Interviewer: What is the target, and where does the binder sit?

Designer: It is a proteasome protein from Methanomicrobiales, possibly a single domain. The site spans helices, strands and loops, and a two-helix minibinder lies across it. Every structure and outcome here is a prediction of that interface, not a laboratory measurement.

Interviewer: The target sequence is MNIRAITRGTLSTLLEMAKSQHPLEFVALLDGDDGVLSEITLLPGTRLSERSASLFVDMIPLGMSFSGSAHSHPNGVVRPSDADIGFFPRFGDCHLIIGYPYGSNDWQAFSRTGLPRSLEVIE

The starting binder, our first baseline, is QNAEIIKQFRRVAKSGEEFERLEEEQARAGGDSSPELAKRLKESREEYEEFSFKFQKLLNQRRLEEAESSSSKKKRKKKKKKKKSKAHAQ

Here is the predicted structure of the unmutated complex.
């Protein structure tokens, strides 16, 4: 329910995925148990948009829900655009933006309304 | 270490991009797609789903391994916290 943490392995994988896709964006949905993000579900497409959201719904098994999302910004700006903020409520309460050069500190967590929030990195 | 996971991710990403492209093509056709486009969409979706399933299996395996390791570290962290608390109390 309340998202409090992400595992280091999950975060590291997201950063590596962003590096491998650069300069293309990637989008993933996140979930986990006991408020800990640990599961990554990839979706088709290279950006968050209303059309991509429609594709996401069509591809997601019935009954699945998500705690958050992650997507990459090749321009390195670790802040959500208006489009990102409009998108967040569909996919949960905790949203990561990962910015070039995708180092261990090149990310930020945001609430469903696009406000910076805390997220602990645990082992 | 993550090399296998990243390799599979690239397969998912490539297949997902192709599927999205075909979905856009069908959308522009207004749902009146040819049998060939319908077949390509079906095959592309199946490929994406197969690659995604394999990716999820790799992640699940790693997550289970991390949960076991994290449980050990959590146990060690609890031990450290208890030790640290006693030290502060002393």
């Amino acid at each position: 329910m309340n998202i409090r943490a992400i595992t280091r392995g999950t975060l590291s994988t997201l950063l590596e995925m962003a590096k491998s896709q650069h300069p293309l964006e990637f989008v993933a949905l996140l979930d986990g148990d006991d408020g800990v993000l640990s599961e990554i579900t990839l979706l088709p497409g290279t950006r968050l948009s209303e059309r991509s959201a429609s594709l996401f719904v069509d591809m997601i098994p019935l009954g699945m829900s998500f705690s958050g999302s992650a997507h990459s910004h090749p321009n390195g700006v670790v802040r959500p655009s208006d489009a990102d903020i409009g998108f967040f409520p569909r996919f949960g309460d905790c949203h990561l933006i990962i910015g070039y050069p995708y180092g261990s500190n090149d990310w930020q967590a945001f609430s469903r309304t696009g406000l910076p929030r805390s997220l602990e990195v645990i082992e | 270490q993550n090399a296998e996971i990243i390799k599979q991710f690239r397969r998912v990403a490539k297949s997902g991009e192709e599927f999205e492209r075909l979905e856009e093509e069908q959308a522009r056709a207004g749902g009146d797609s040819s049998p060939e486009l319908a077949k390509r969409l079906k095959e592309s979706r199946e490929e994406y789903e197969e690659f995604s399933f394999k990716f999820q299996k790799l992640l699940n395996q790693r997550r289970l391994e991390e949960a076991e390791s994290s449980s050990s570290k959590k146990k060690r962290k609890k031990k450290k916290k208890k030790k640290k608390s006693k030290a502060h109390a002393q």

Do E49R and Q56G weaken predicted binding?

Designer: Yes, and no reliable pose emerges. Binder E49 only grazes target M59, but Q56 hydrogen-bonds to the target's I40 backbone. Glycine cannot make that side-chain bond and may loosen the helix, though either substitution could be responsible.

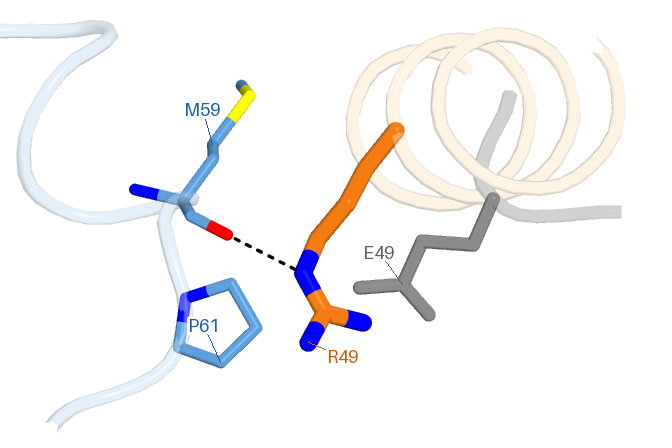
E49R near target M59 and P61, with the old side chain gray, the new one orange and target residues blue. The close-ups each come from a single predicted structure, whose polar contacts are dashed; the discussion ignores those that don't recur across predictions.

Interviewer: Tell me if N2Y and Y48K compromise binding.

Designer: Yes, predicted binding suffers. Y2 trades a hydrogen bond to target E16 for packing against S12, T13 and E16. K48 gives up the ring's contacts with target P44 and M59, a nonpolar patch that probably suits a charge poorly.

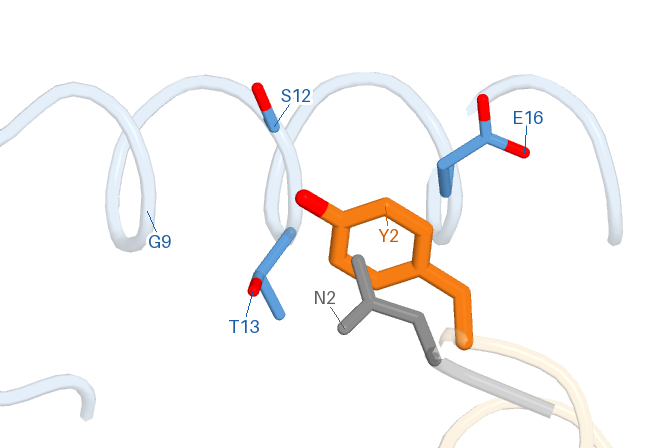
N2Y beside target S12, T13 and E16.

Interviewer: Briefly, what follows from E24M and F55Y?

Designer: A steep predicted decline, with no dependable pose. Methionine cannot keep E24's salt bridge to target R51, and tyrosine adds a hydroxyl where F55 meets the target's greasy M17 and L42. Either might hurt.

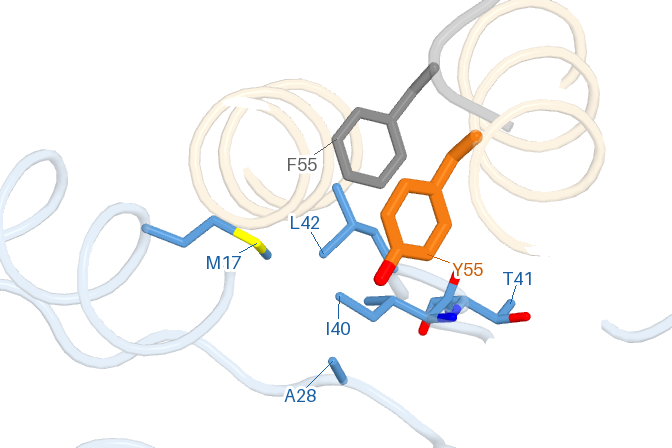
F55Y laid onto the earlier pose, near target M17, I40 and L42.

Interviewer: Are R10Y and S70L bad news for binding?

Designer: Yes, the prediction worsens and the pose becomes uncertain. Binder R10 only brushes target S20, and S70 has no lasting contact, so the contacts don't explain it.

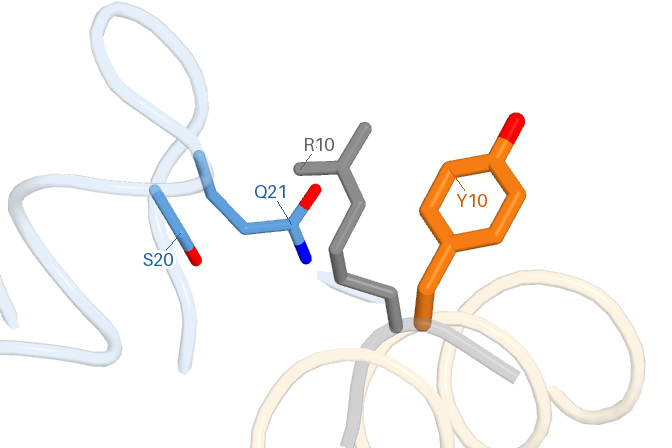
R10Y near target S20 and Q21.

Interviewer: Are N2M and A13M likely to make the binder stickier?

Designer: Yes, it is predicted to be much stickier, and becomes the baseline. A13 hardly reaches target Q21, whereas M13 packs against Q21, F26 and T46, plausibly filling empty space. M2 loses the hydrogen bond to target E16 but lies against T13 and E16. Their contributions can't be separated.

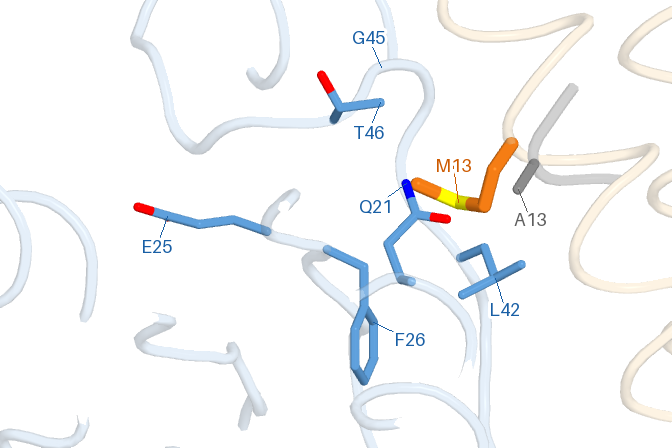
A13M among target Q21, F26 and T46.

Interviewer: Does the design with F19W, Y48F and S70K beat the baseline?

Designer: Yes, it is the better predicted binder, and all three carry forward. The larger W19 keeps target L55 and M59 and adds P44. F48 loses a hydrogen bond to the target's L42 backbone but adds L43 to P44 and M59. K70 just grazes target E123. Broader nonpolar packing may explain the gain.

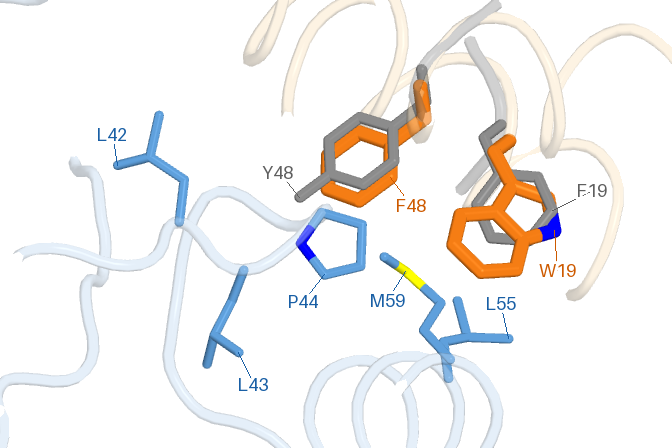
Y48F and F19W around target L43, P44, L55 and M59.

Interviewer: Do F9M, E23K and E24K weaken binding?

Designer: Yes, in the prediction. M9 retains the ring's target partners, M17, Q21, F26 and L42. K23 loosens its hold on target L55, and K24 loses the salt bridge to R51, whose positive charge may now repel it.

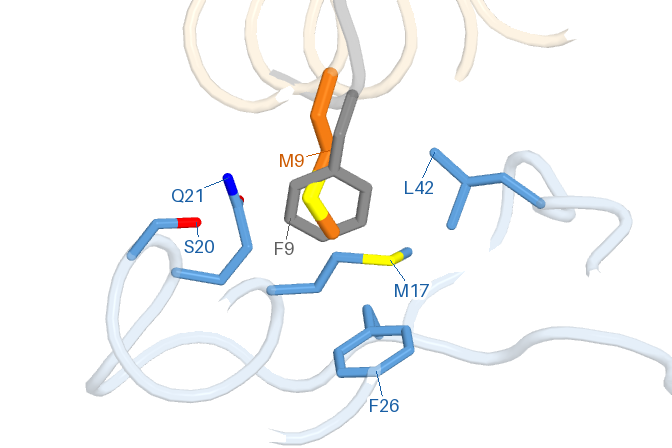
F9M among target M17, Q21, F26 and L42.

Interviewer: Tell me if A3D and Q90N compromise binding.

Designer: No, predicted binding is about the same, and the baseline stays. Neither position holds steady contact with the target before or after.

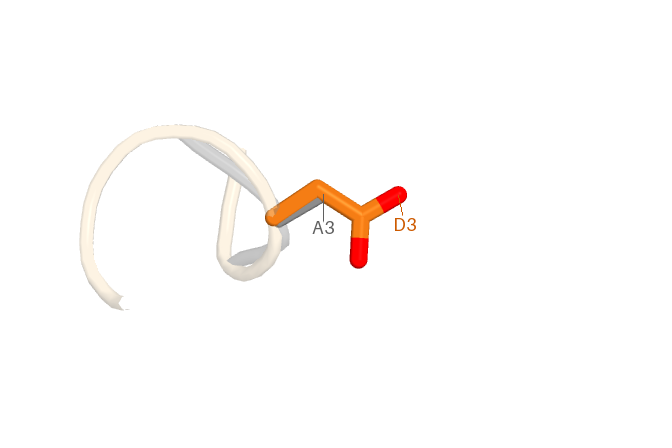
A3D, with no target residue close enough to draw.

Interviewer: The consequence of F9H and E17L?

Designer: A large predicted decline. H9 touches the same target residues, but a polar ring may suit M17, F26 and L42 poorly. L17 packs against target G45 and T46, while the backbone hydrogen bond to P44 disappears.

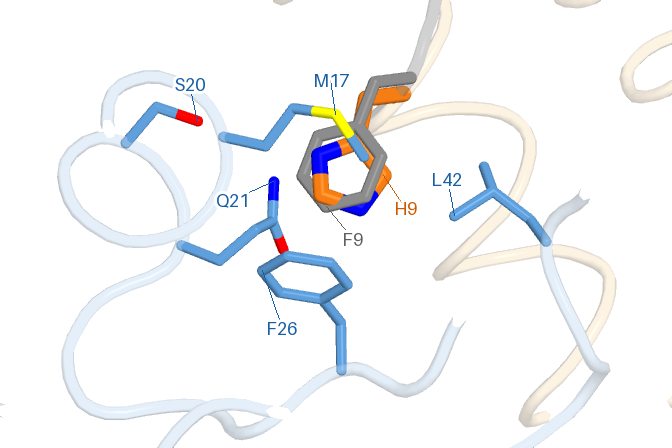
F9H facing target M17, F26 and L42.

Interviewer: Are M13S and F48Y bad news?

Designer: Yes, for predicted binding. S13 hydrogen-bonds to target Q21 but no longer covers F26 and T46, and Y48 loses L43. The new bond apparently doesn't repay the lost packing.

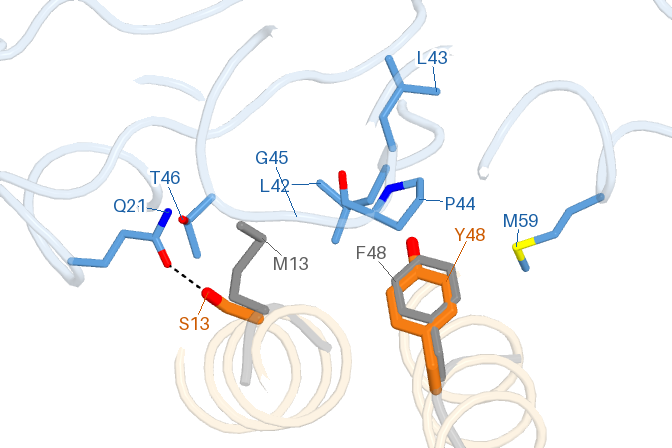
F48Y and M13S near target Q21, L43, P44 and M59.

Interviewer: Would R10S and W19E make it stickier?

Designer: No, it is predicted to be far less sticky. Position 10's hydrogen bond moves from the target's S20 backbone to Q21. E19 gains a salt bridge to target R51 but abandons P44, L55 and M59, probably the greater loss.

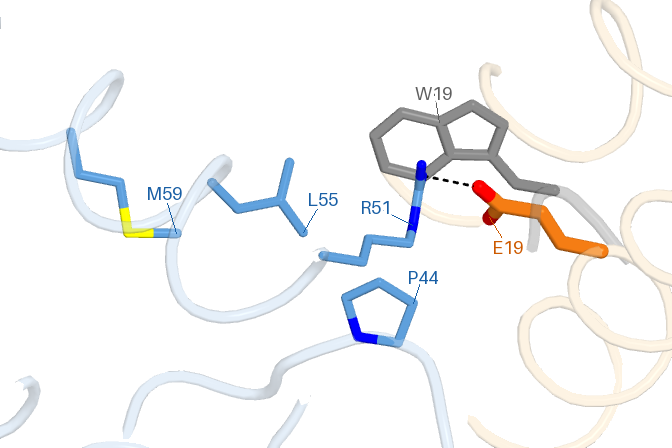
W19E near target P44, R51, L55 and M59.

Interviewer: Is the design with I5S, M13Y and W19M better than the baseline?

Designer: No, it is predicted to be much poorer, without a trustworthy pose. Binder I5 scarcely meets target T13, but M13 and W19 are well packed. A rigid tyrosine may not fit beside target F26, and methionine offers less surface than tryptophan.

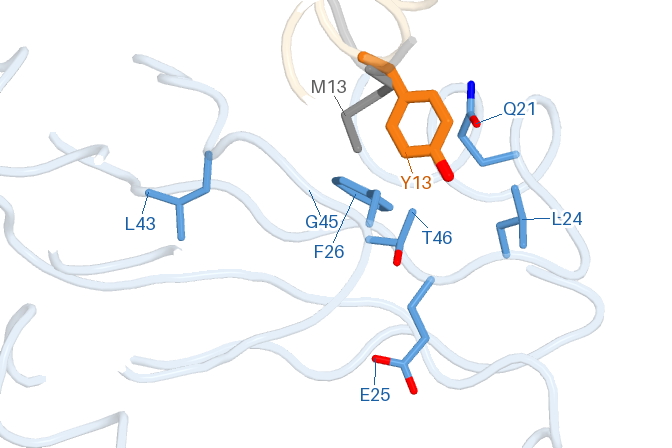
M13Y near target Q21, F26 and T46.

Interviewer: Do F9W and E20K weaken binding?

Designer: Yes, predicted binding drops. The pose shifts, though W9 keeps its neighbours and adds a hydrogen bond to the target's M17 backbone. K20 leaves target R51 and L55. Extra bulk or repulsion from R51 could be the cause.

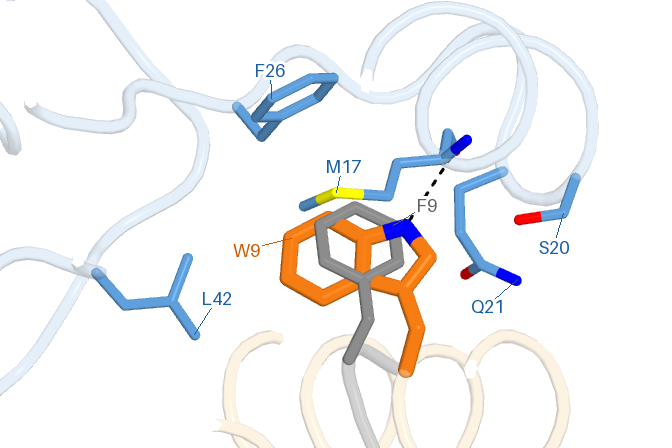
F9W among target M17, Q21, F26 and L42.

Interviewer: Tell me if M13Q, E23S and F55L compromise binding.

Designer: Yes, severely, the prediction says. Q13 loses target F26 and T46, S23 loses target L55, and the binder's new L55 keeps L42 but not M17 or I40. Packing thins in three places at once.

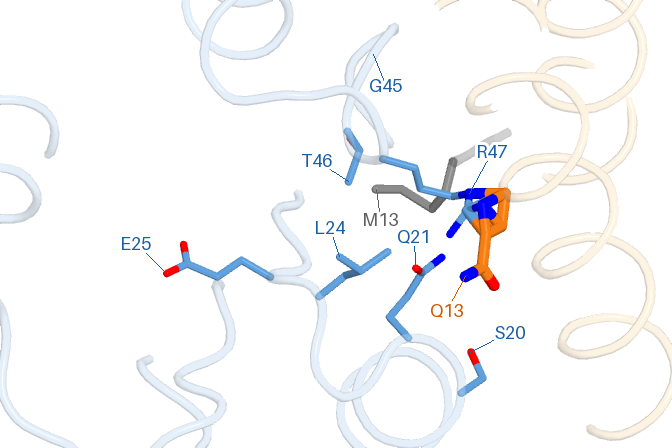
M13Q near target Q21, L24 and T46.

Interviewer: The consequence of E23Y and F55L?

Designer: None, as predicted, or nearly so, and the baseline stays. Y23 still rests on target L55, while the binder's leucine again reaches only L42. So F55L alone is unlikely to explain the previous drop, unless tyrosine compensates here.

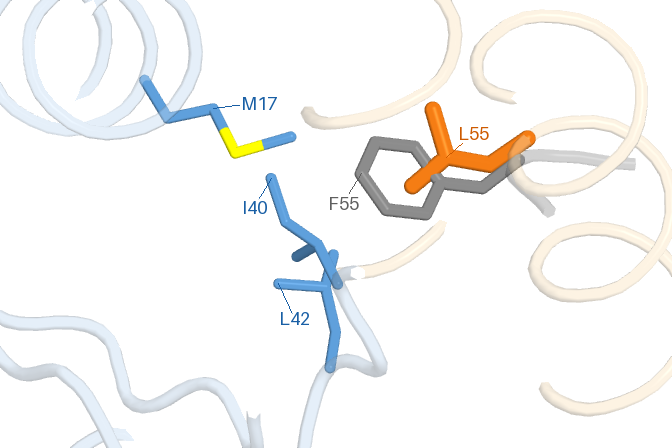
F55L beside target M17, I40 and L42.

Interviewer: Are E17N and E20V bad news?

Designer: No, predicted binding improves, and this becomes the baseline. N17 hydrogen-bonds to the target's G45 backbone, replacing a backbone bond to P44. V20 packs against P44 and G45, where E20 met R51 and L55. Compact, neutral side chains may fit this loop better.

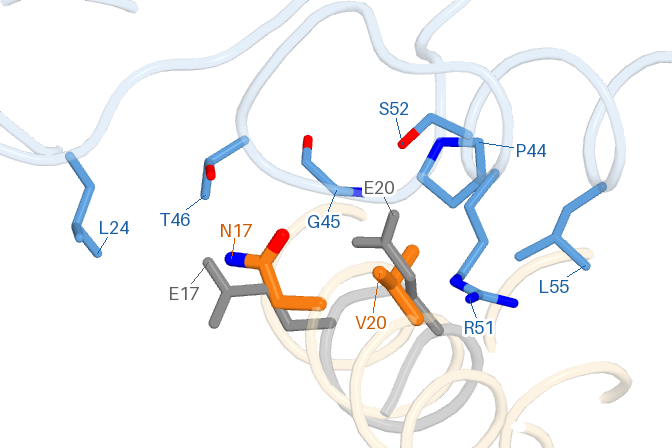
E20V and E17N beside target P44, G45 and T46.

Interviewer: Are E23S, R45K and Q90N likely to make it stickier?

Designer: No, far less sticky in the prediction. The binder adopts another pose, with S23 on target M17 rather than L55. Position 45, previously without steady contact, meets target S20 and Q21, and N90 stays free. These contacts reflect relocation, not a better fit.

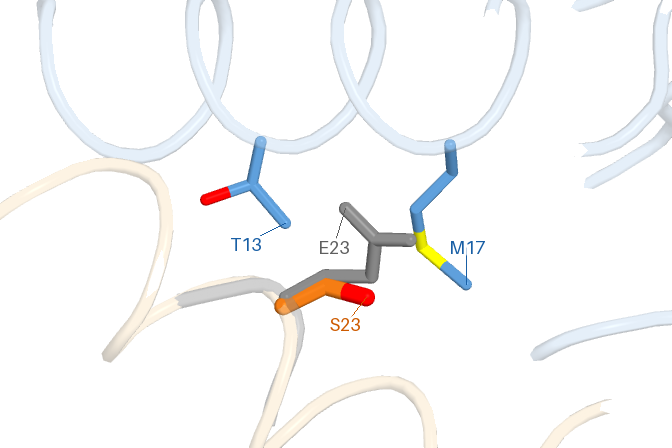
E23S near target T13 and M17, with the old binder laid onto the new pose.

Interviewer: Does the design with just E23S and Q90N beat the baseline?

Designer: No, it is a poorer predicted binder, again in a different pose with S23 on target M17. Q90N seemed harmless earlier, which points to E23S: serine may be too short to reach target L55. R45K appears to deepen the previous loss.

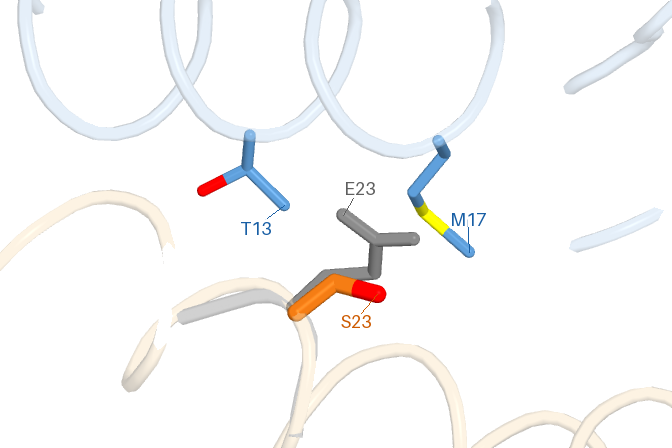
E23S by target T13 and M17, with the old binder overlaid on the new pose.

Interviewer: Which design is best overall?

Designer: The one carrying N2M, A13M, E17N, F19W, E20V, Y48F and S70K. Its interface is confidently modelled, and its predicted binding far exceeds the start's: QMAEIIKQFRRVMKSGNEWVRLEEEQARAGGDSSPELAKRLKESREEFEEFSFKFQKLLNQRRLEEAESKSSKKKRKKKKKKKKSKAHAQ

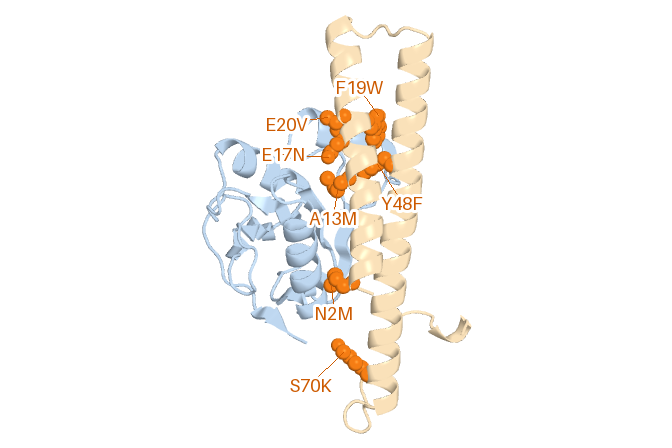
The final complex, target pale blue and binder pale orange, with side chains that differ from the start as orange spheres.

Interviewer: What does this target want from a binder?

Designer: The predictions favor nonpolar coverage of two patches. Binder F9 and M13 cover the target's F26 region, with F9 also reaching M17 and L42. Binder W19 and F48 cover target P44 and M59. Between them, compact N17 and V20 suit the target's G45 loop. Position 23 seems to need enough length to reach target L55, as glutamate and tyrosine do, while position 55 may accept leucine as well as phenylalanine.

At the edges, the favored design has binder M2 against target T13 and E16, R10 and Q56 bonded to target backbone, and E24 beside R51. The predictions discourage charged or polar replacements on the nonpolar patches, lysines near target R51, and serine at binder position 23. Since the substitutions come in groups, most of these preferences remain inferences.